Shaping a nanobody to the HicA toxin

How can one binder satisfy a surface that is both oily and charged? That is the problem on this bacterial HicA family toxin, from a type II toxin-antitoxin system, where hydrocarbon side chains lie among acidic and basic ones. Covering hydrocarbon is usually favorable, while covering a charge costs energy unless a partner replaces the lost water. All structures and binding effects here are computed by models and are not laboratory measurements.

Target sequence: MRLPRDLRGADLQRALQRPGYRATRQRGSHVRATTMVNGKHHEVIPLHDPIKIGTMSSILKSVASHHEVSVQDLLDLLDL

Starting nanobody: EVQLVESGGGLVQAGGSLRLSCVASGIIIEGKWMAWYRQPPGNERDWVATILKTILSYADSVKGRFTVSRDNAKNTLYLQMNSLEPEDTATYYCWDRRRKIWGQGTLVTVSS

In silico complex, binder last:
């Protein structure tokens, strides 16, 4: 699995709008992005630059699991 | 053998609507990454819309006017096109992302 480099939290938040995530709360350097698509689900996205690879991987796996898609298909859809 | 067959194209006046169909055979499209592309005369194919599981995504030029959907019982992908403009004139193609298979296309002509 190939993860994008130099990704900022804001870029991930914007890309996650495609699977329906919208910012619903911000607390400090973190934003809660929530979707109602395929049921309610949220992720907390750190906005500091750059996102650590492990944190990005964990968020992507959670989003992919919620939508019942592979992580690779999600990455291709997000066009990161 | 996997085949995608588009239909529903035709001549329509600006402001009109059409629904395109893409019937799949040889695969089950439920849950799969499917897309619509279009190729205007003399131009390259442009992405129009994507459906993957519950995720729907659209090109900016068609947001609010086009809707992609799928009927799993009929193994058919649809593109509902409303408020058509002459710039929507193109051959529309159904595409299976994983197998990289195209249909033969269906022509939509929008007259002013």
């Amino acid at each position: 699995m190939r993860l994008p480099r130099d990704l900022r939290g804001a870029d991930l938040q914007r890309a996650l709008q495609r699977p329906g995530y919208r910012a619903t709360r911000q607390r400090g350097s973190h934003v809660r992005a929530t979707t109602m698509v395929n049921g309610k689900h949220h992720e907390v996205i750190p906005l500091h630059d750059p996102i650590k690879i492990g944190t990005m991987s964990s968020i992507l796996k959670s989003v992919a699991s919620h939508h019942e898609v592979s992580v690779q298909d999600l990455l291709d859809l997000l066009d990161l | 053998e996997v085949q995608l067959v588009e239909s529903g194209g035709g001549l329509v006046q600006a402001g009109g609507s059409l629904r395109l169909s893409c019937v799949a055979s040889g695969i089950i499209i439920e849950g799969k990454w499917m897309a619509w592309y279009r190729q205007p005369p003399g131009n390259e194919r442009d992405w129009v819309a994507t459906i993957l599981k519950t995720i729907l995504s659209y090109a900016d030029s068609v947001k609010g006017r086009f809707t992609v959907s799928r009927d799993n019982a009929k193994n058919t992908l649809y593109l509902q096109m409303n408020s058509l403009e002459p710039e929507d004139t193109a051959t529309y193609y159904c595409w299976d992302r994983r197998r990289k298979i195209w249909g033969q296309g269906t022509l939509v002509t929008v007259s002013s």

Numbering runs sequentially along each chain and follows no antibody convention. The nanobody's binding loops are CDR1, CDR2 and CDR3. Each step mutates the best design so far, called the incumbent, and is compared with it.

Step 1. What do I55M and S57L do together in the binder's CDR2? Prediction: They diminish binding. In the incumbent, I55 nestles against the target's P19, H67 and L77, while S57 only grazes target R18. The variant has no reliable modelled pose, so its contacts are unknown. Flexible methionine may fit less well than branched isoleucine, or leucine may crowd position 57, but the pair cannot be separated. The starting design stays.

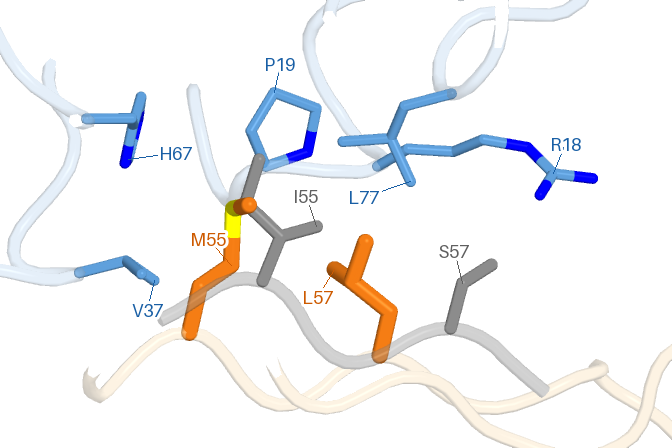
I55M and S57L near target R18, P19, V37, H67 and L77, with old side chains in gray, new ones in orange and target residues in blue. In every panel, a dashed line is a polar contact in that particular model; the text follows the consensus of the predictions, so the two can differ.

Step 2. How does the binder fare with I55N alone? Prediction: It is a poorer binder, and the mutation is dropped. The model finds no convincing placement for it. Asparagine is close to isoleucine in size but carries a polar amide, which probably suits the largely nonpolar surface of target P19, H67 and L77 less well.

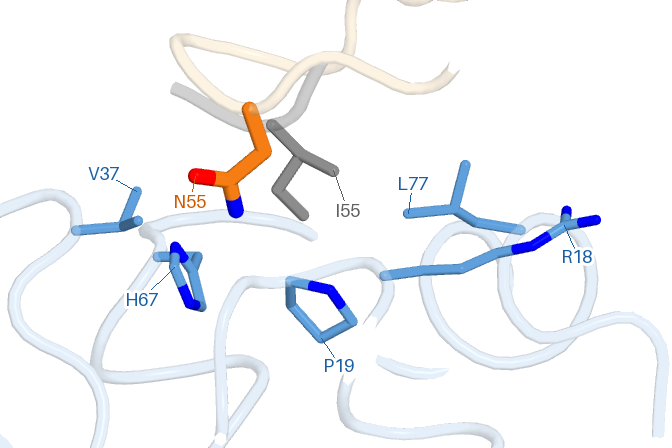
I55N laid onto the earlier design's pose, with target R18, P19, V37, H67 and L77.

Step 3. What follows from L56W, the next position along CDR2? Prediction: The effect on binding is negative, so L56 stays. This leucine merely brushes target R18, and the tryptophan variant yields no trustworthy pose. So slight a contact does not explain the result, though a bulky ring might disturb the loop itself.

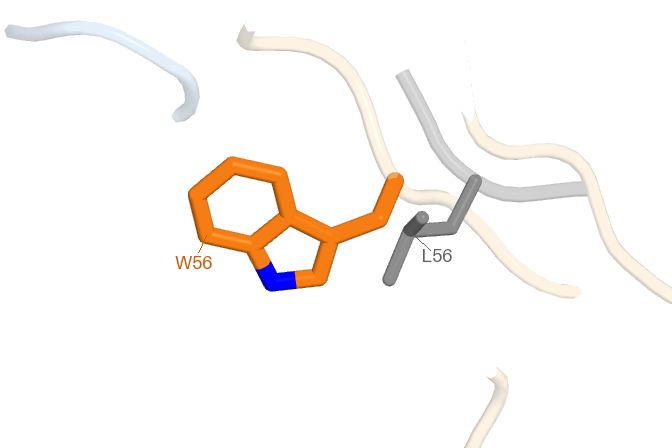
L56W, with no target residue close enough to be drawn.

Step 4. What happens with R97I in the binder's CDR3? Prediction: Binding is diminished, and the incumbent stands. R97 forms a salt bridge, a pairing of opposite charges, with D76 on a target helix. Isoleucine offers that carboxylate neither charge nor a hydrogen bond, a plausible reason why the variant cannot be placed with confidence.

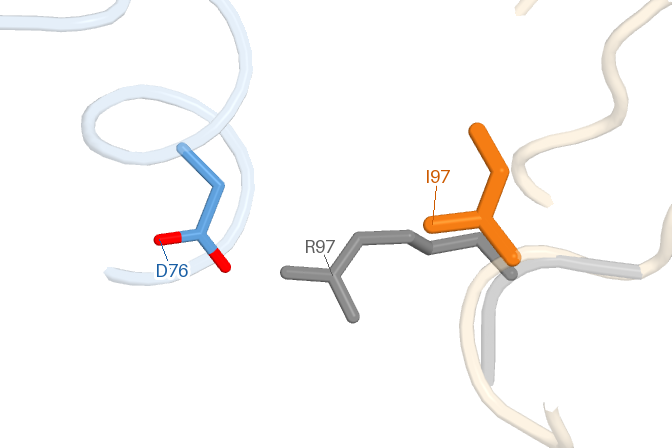
R97I laid onto the earlier design's pose, beside target D76.

Step 5. How does W33P in the binder's CDR1 compare? Prediction: It is a better binder and becomes the incumbent. Tryptophan lies against the target's D73, D76 and L77, and the much smaller proline keeps D73 and D76. Binder L52 now reaches L77, while binder K53 and S57 gain hydrogen bonds to the target backbone at E68 and R18, respectively. Binder T54 gives up its packing against target N38 and its hydrogen bond to H67. Removing the large ring may let CDR2 settle differently, and proline's rigidity could also help.

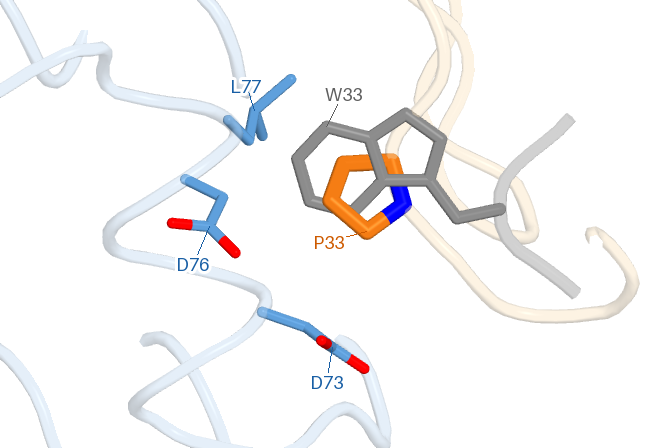
W33P beside target D73, D76 and L77.

Step 6. What comes of pairing P33H in CDR1 with L52Y in CDR2? Prediction: The effect is strongly negative, and both are discarded. Binder P33 rests against target D73 and D76, and binder L52 against V69, D73 and L77. With larger aromatic rings at both positions, no dependable pose emerges. Crowding around D73 is a reasonable guess, though neither mutation can be blamed alone.

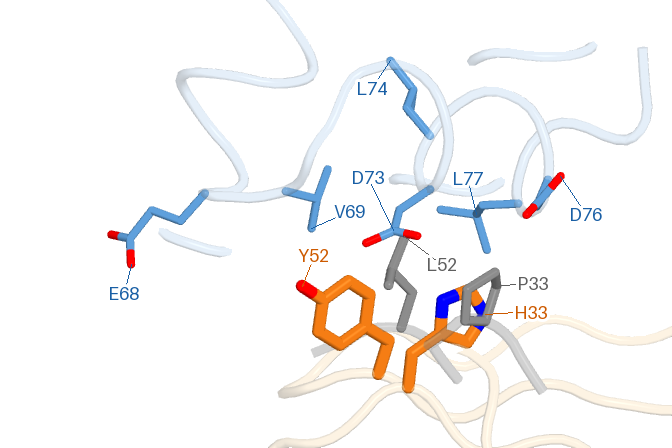
P33H and L52Y among target E68, V69, D73, L74, D76 and L77.

Step 7. What does the binder make of I55L, an exchange between isomers? Prediction: Binding is sharply diminished, so I55 remains. The fit against target P19, H67 and L77 gives way to an uncertain pose. Leucine is just as large and about as oily as isoleucine, but branches one carbon farther from the backbone. This suggests that shape matters here as well as hydrophobicity.

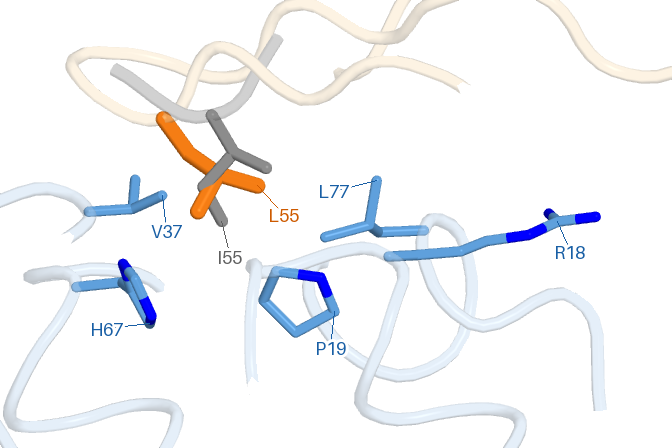
I55L with target R18, P19, V37, H67 and L77.

Step 8. Where does R98Q in CDR3 leave the design? Prediction: It is a poorer binder, and R98 is kept. The arginine lies along target Q72 and D76 and forms salt bridges with D73 and D76. Glutamine still touches D76 and hydrogen bonds to both aspartates, but loses Q72 and the charge pairing. Neutral hydrogen bonds appear to be an incomplete substitute on this acidic helix.

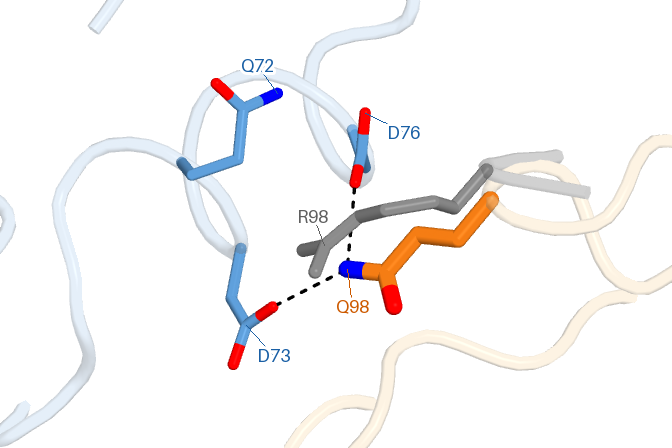
R98Q facing target Q72, D73 and D76.

Step 9. What is the effect of R97N, next door in the binder? Prediction: It is negative, and the incumbent is unchanged. In the current pose, R97 lies against target D76 and D79 and forms salt bridges with both. Short, neutral asparagine hardly reaches either. Together with the isoleucine result, this points to a need for length and positive charge.

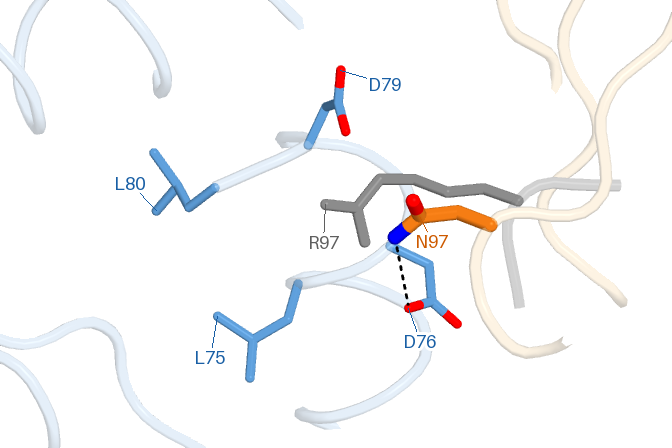
R97N near target L75, D76, D79 and L80.

Step 10. How do T54S and I55V, each one carbon smaller, act in CDR2? Prediction: The pair makes a much poorer binder and is set aside. T54 only skims target V37 and N38, whereas I55 sits firmly against P19, H67 and L77. The variant has no credible pose. Valine may underfill the space that isoleucine occupies, consistent with the earlier sensitivity at 55, but serine's share is unknown.

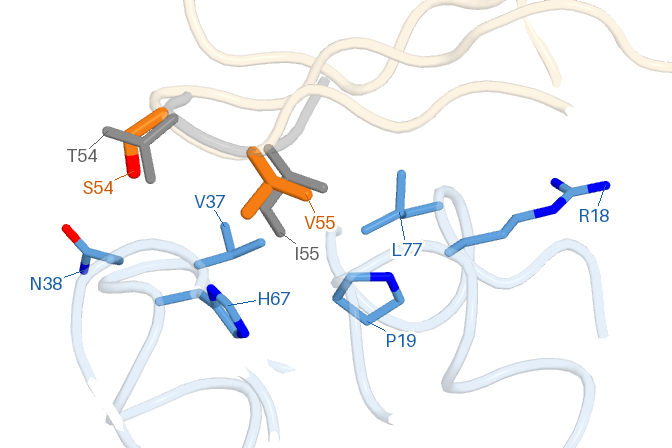
T54S and I55V with target R18, P19, V37, N38, H67 and L77.

Step 11. What about T54G with S57A in the same loop? Prediction: The pair boosts binding, and both mutations enter the incumbent. Glycine retains only a faint touch on target V37. Alanine still leans on target R18 but lacks serine's hydrogen bond to its backbone. The contacts do not explain the gain. Glycine may relax the loop, or alanine may be easier to bury, and neither is tested alone.

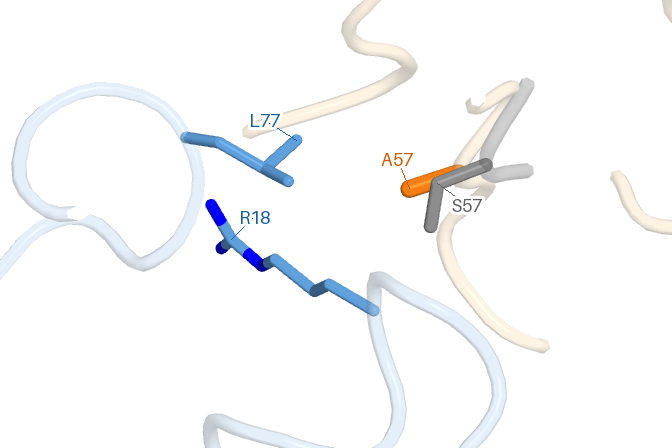
S57A beside target R18 and L77.

Step 12. What does I55L do in this updated loop? Prediction: The effect is strongly negative, and isoleucine stays. This time there is a pose to inspect, in which leucine keeps target H67 but loses P19 and L77. Binder L52 also leaves L77, and binder K53 loses both V69 and its hydrogen bond to the E68 backbone. A new salt bridge from binder D60 to target R22 and added packing of binder R98 against D76 evidently do not compensate. I55 seems to help seat the whole loop.

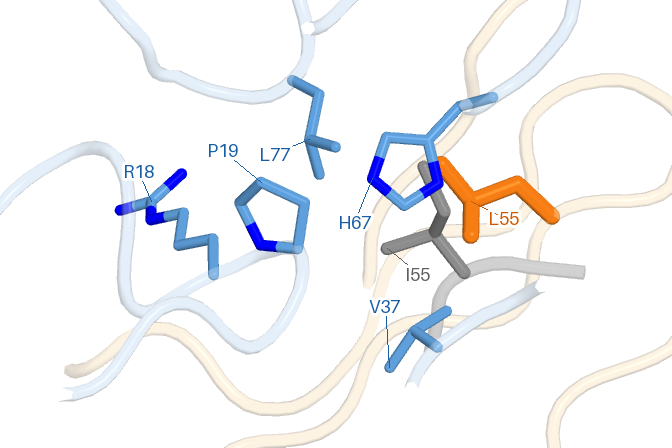
I55L in the updated design, with target R18, P19, V37, H67 and L77.

Step 13. How does the binder respond to K53M in CDR2 and R98Y in CDR3? Prediction: Binding is greatly diminished, and neither is retained. K53 hydrogen bonds to the backbone of target E68 and lies against V69, while R98 touches Q72 and pairs with D73 and D76. The variant's placement is unresolved. Removing two positive charges opposite an acidic surface is a likely cause, although the separate costs are unknown.

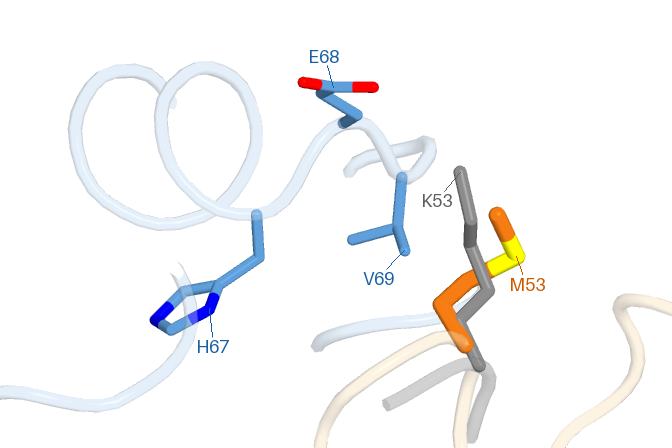
K53M near target H67, E68 and V69.

Step 14. What results from G54H in CDR2 combined with R97K in CDR3? Prediction: This is a better binder, and it takes over as incumbent. Where glycine scarcely meets target V37, histidine rests against N38 and H67. Lysine keeps arginine's packing against target D76 and its salt bridge with D79, but gives up the bridge to D76 and the packing against D79. Unlike isoleucine and asparagine, it preserves a long, positive side chain. Either mutation, or both, could supply the gain.

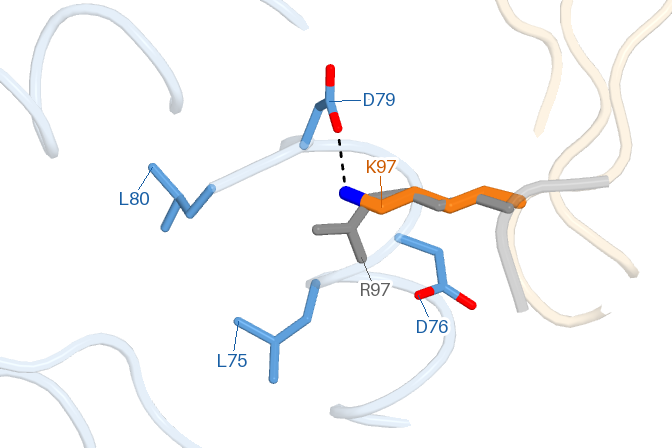
R97K near target L75, D76, D79 and L80.

Step 15. How do A57Y in CDR2 and R98Q in CDR3 work together? Prediction: They make a far poorer binder, so the incumbent holds. Alanine touches target R18, whereas tyrosine lies against P19, V37, H67 and L77 and hydrogen bonds to H67, taking up surface used by binder I55. Glutamine loses the salt bridges to D73 and D76 and only grazes D76.

Elsewhere the interface rearranges. Binder I55 gains target N38, binder Y37 hydrogen bonds to R18, and binder D60 pairs with R22. Meanwhile binder P33 loses D73, L52 loses L77, and K53 loses its bond to the E68 backbone. Tyrosine may push the loop out of position, but R98Q is unfavorable by itself in step 8, so the loss cannot be assigned to tyrosine alone.

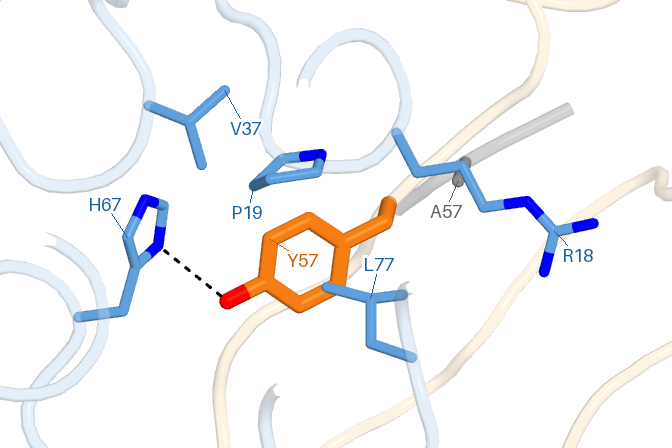
A57Y with target R18, P19, V37, H67 and L77.

Step 16. What do M34L in CDR1 and H54G in CDR2 bring? Prediction: Binding is essentially unchanged, and the incumbent is kept. Neither methionine nor leucine at 34 makes steady contact with the target. Glycine trades histidine's contacts with target N38 and H67 for a light touch on V37. Those contacts may therefore add little, hinting that K97 matters in step 14, although M34L could mask a loss.

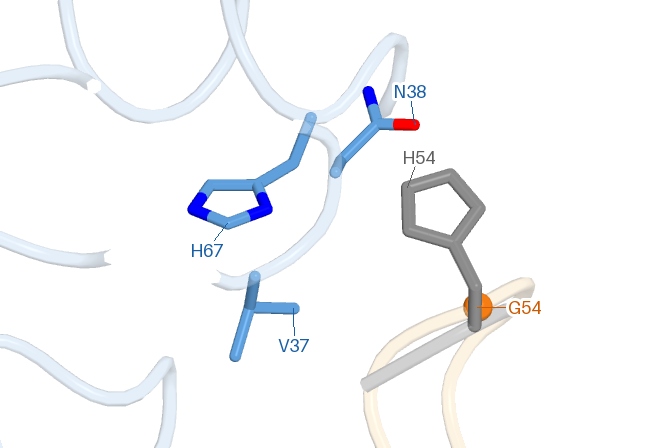
H54G beside target V37, N38 and H67.

The best design overall is the one from step 14, carrying W33P, T54H, S57A and R97K. It is a far better predicted binder than the start, and its modelled interface is of moderate confidence.

Final nanobody: EVQLVESGGGLVQAGGSLRLSCVASGIIIEGKPMAWYRQPPGNERDWVATILKHILAYADSVKGRFTVSRDNAKNTLYLQMNSLEPEDTATYYCWDKRRKIWGQGTLVTVSS

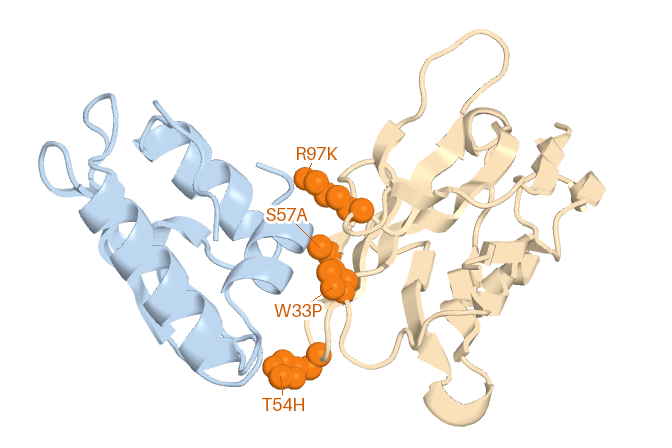
The whole final complex, with the target in pale blue, the binder in pale orange and the side chains that differ from the start as orange spheres.

What does this target want from a binder? The predictions favor a closely fitted nonpolar center with positive charges around it. Binder I55 meets target P19, H67 and L77, and every variant replacing it fares worse, even with leucine. Binder L52 covers V69, D73 and L77 alongside T50, which also touches L77. At binder position 33, compact proline is favored over tryptophan against D73 and D76.

For the acidic residues, the predictions favor long, positive side chains on the binder: R98 for D73 and D76, and lysine or arginine at 97 for D76 and D79. In the final model, binder K53 also pairs with E68 and bonds to its backbone, and K32 pairs with D73, though neither is tested alone. Binder A57 and framework W47 rest against target R18, while position 54 appears to accept either glycine or histidine. Framework K63 sits near the like-charged target R22, a possible liability that is untested.

The predictions argue against reshaping I55, neutralizing 97 or 98, and placing tryptophan at 56. Less certainly, since the evidence comes from paired mutations, they also disfavor bulky side chains at 52 and 57.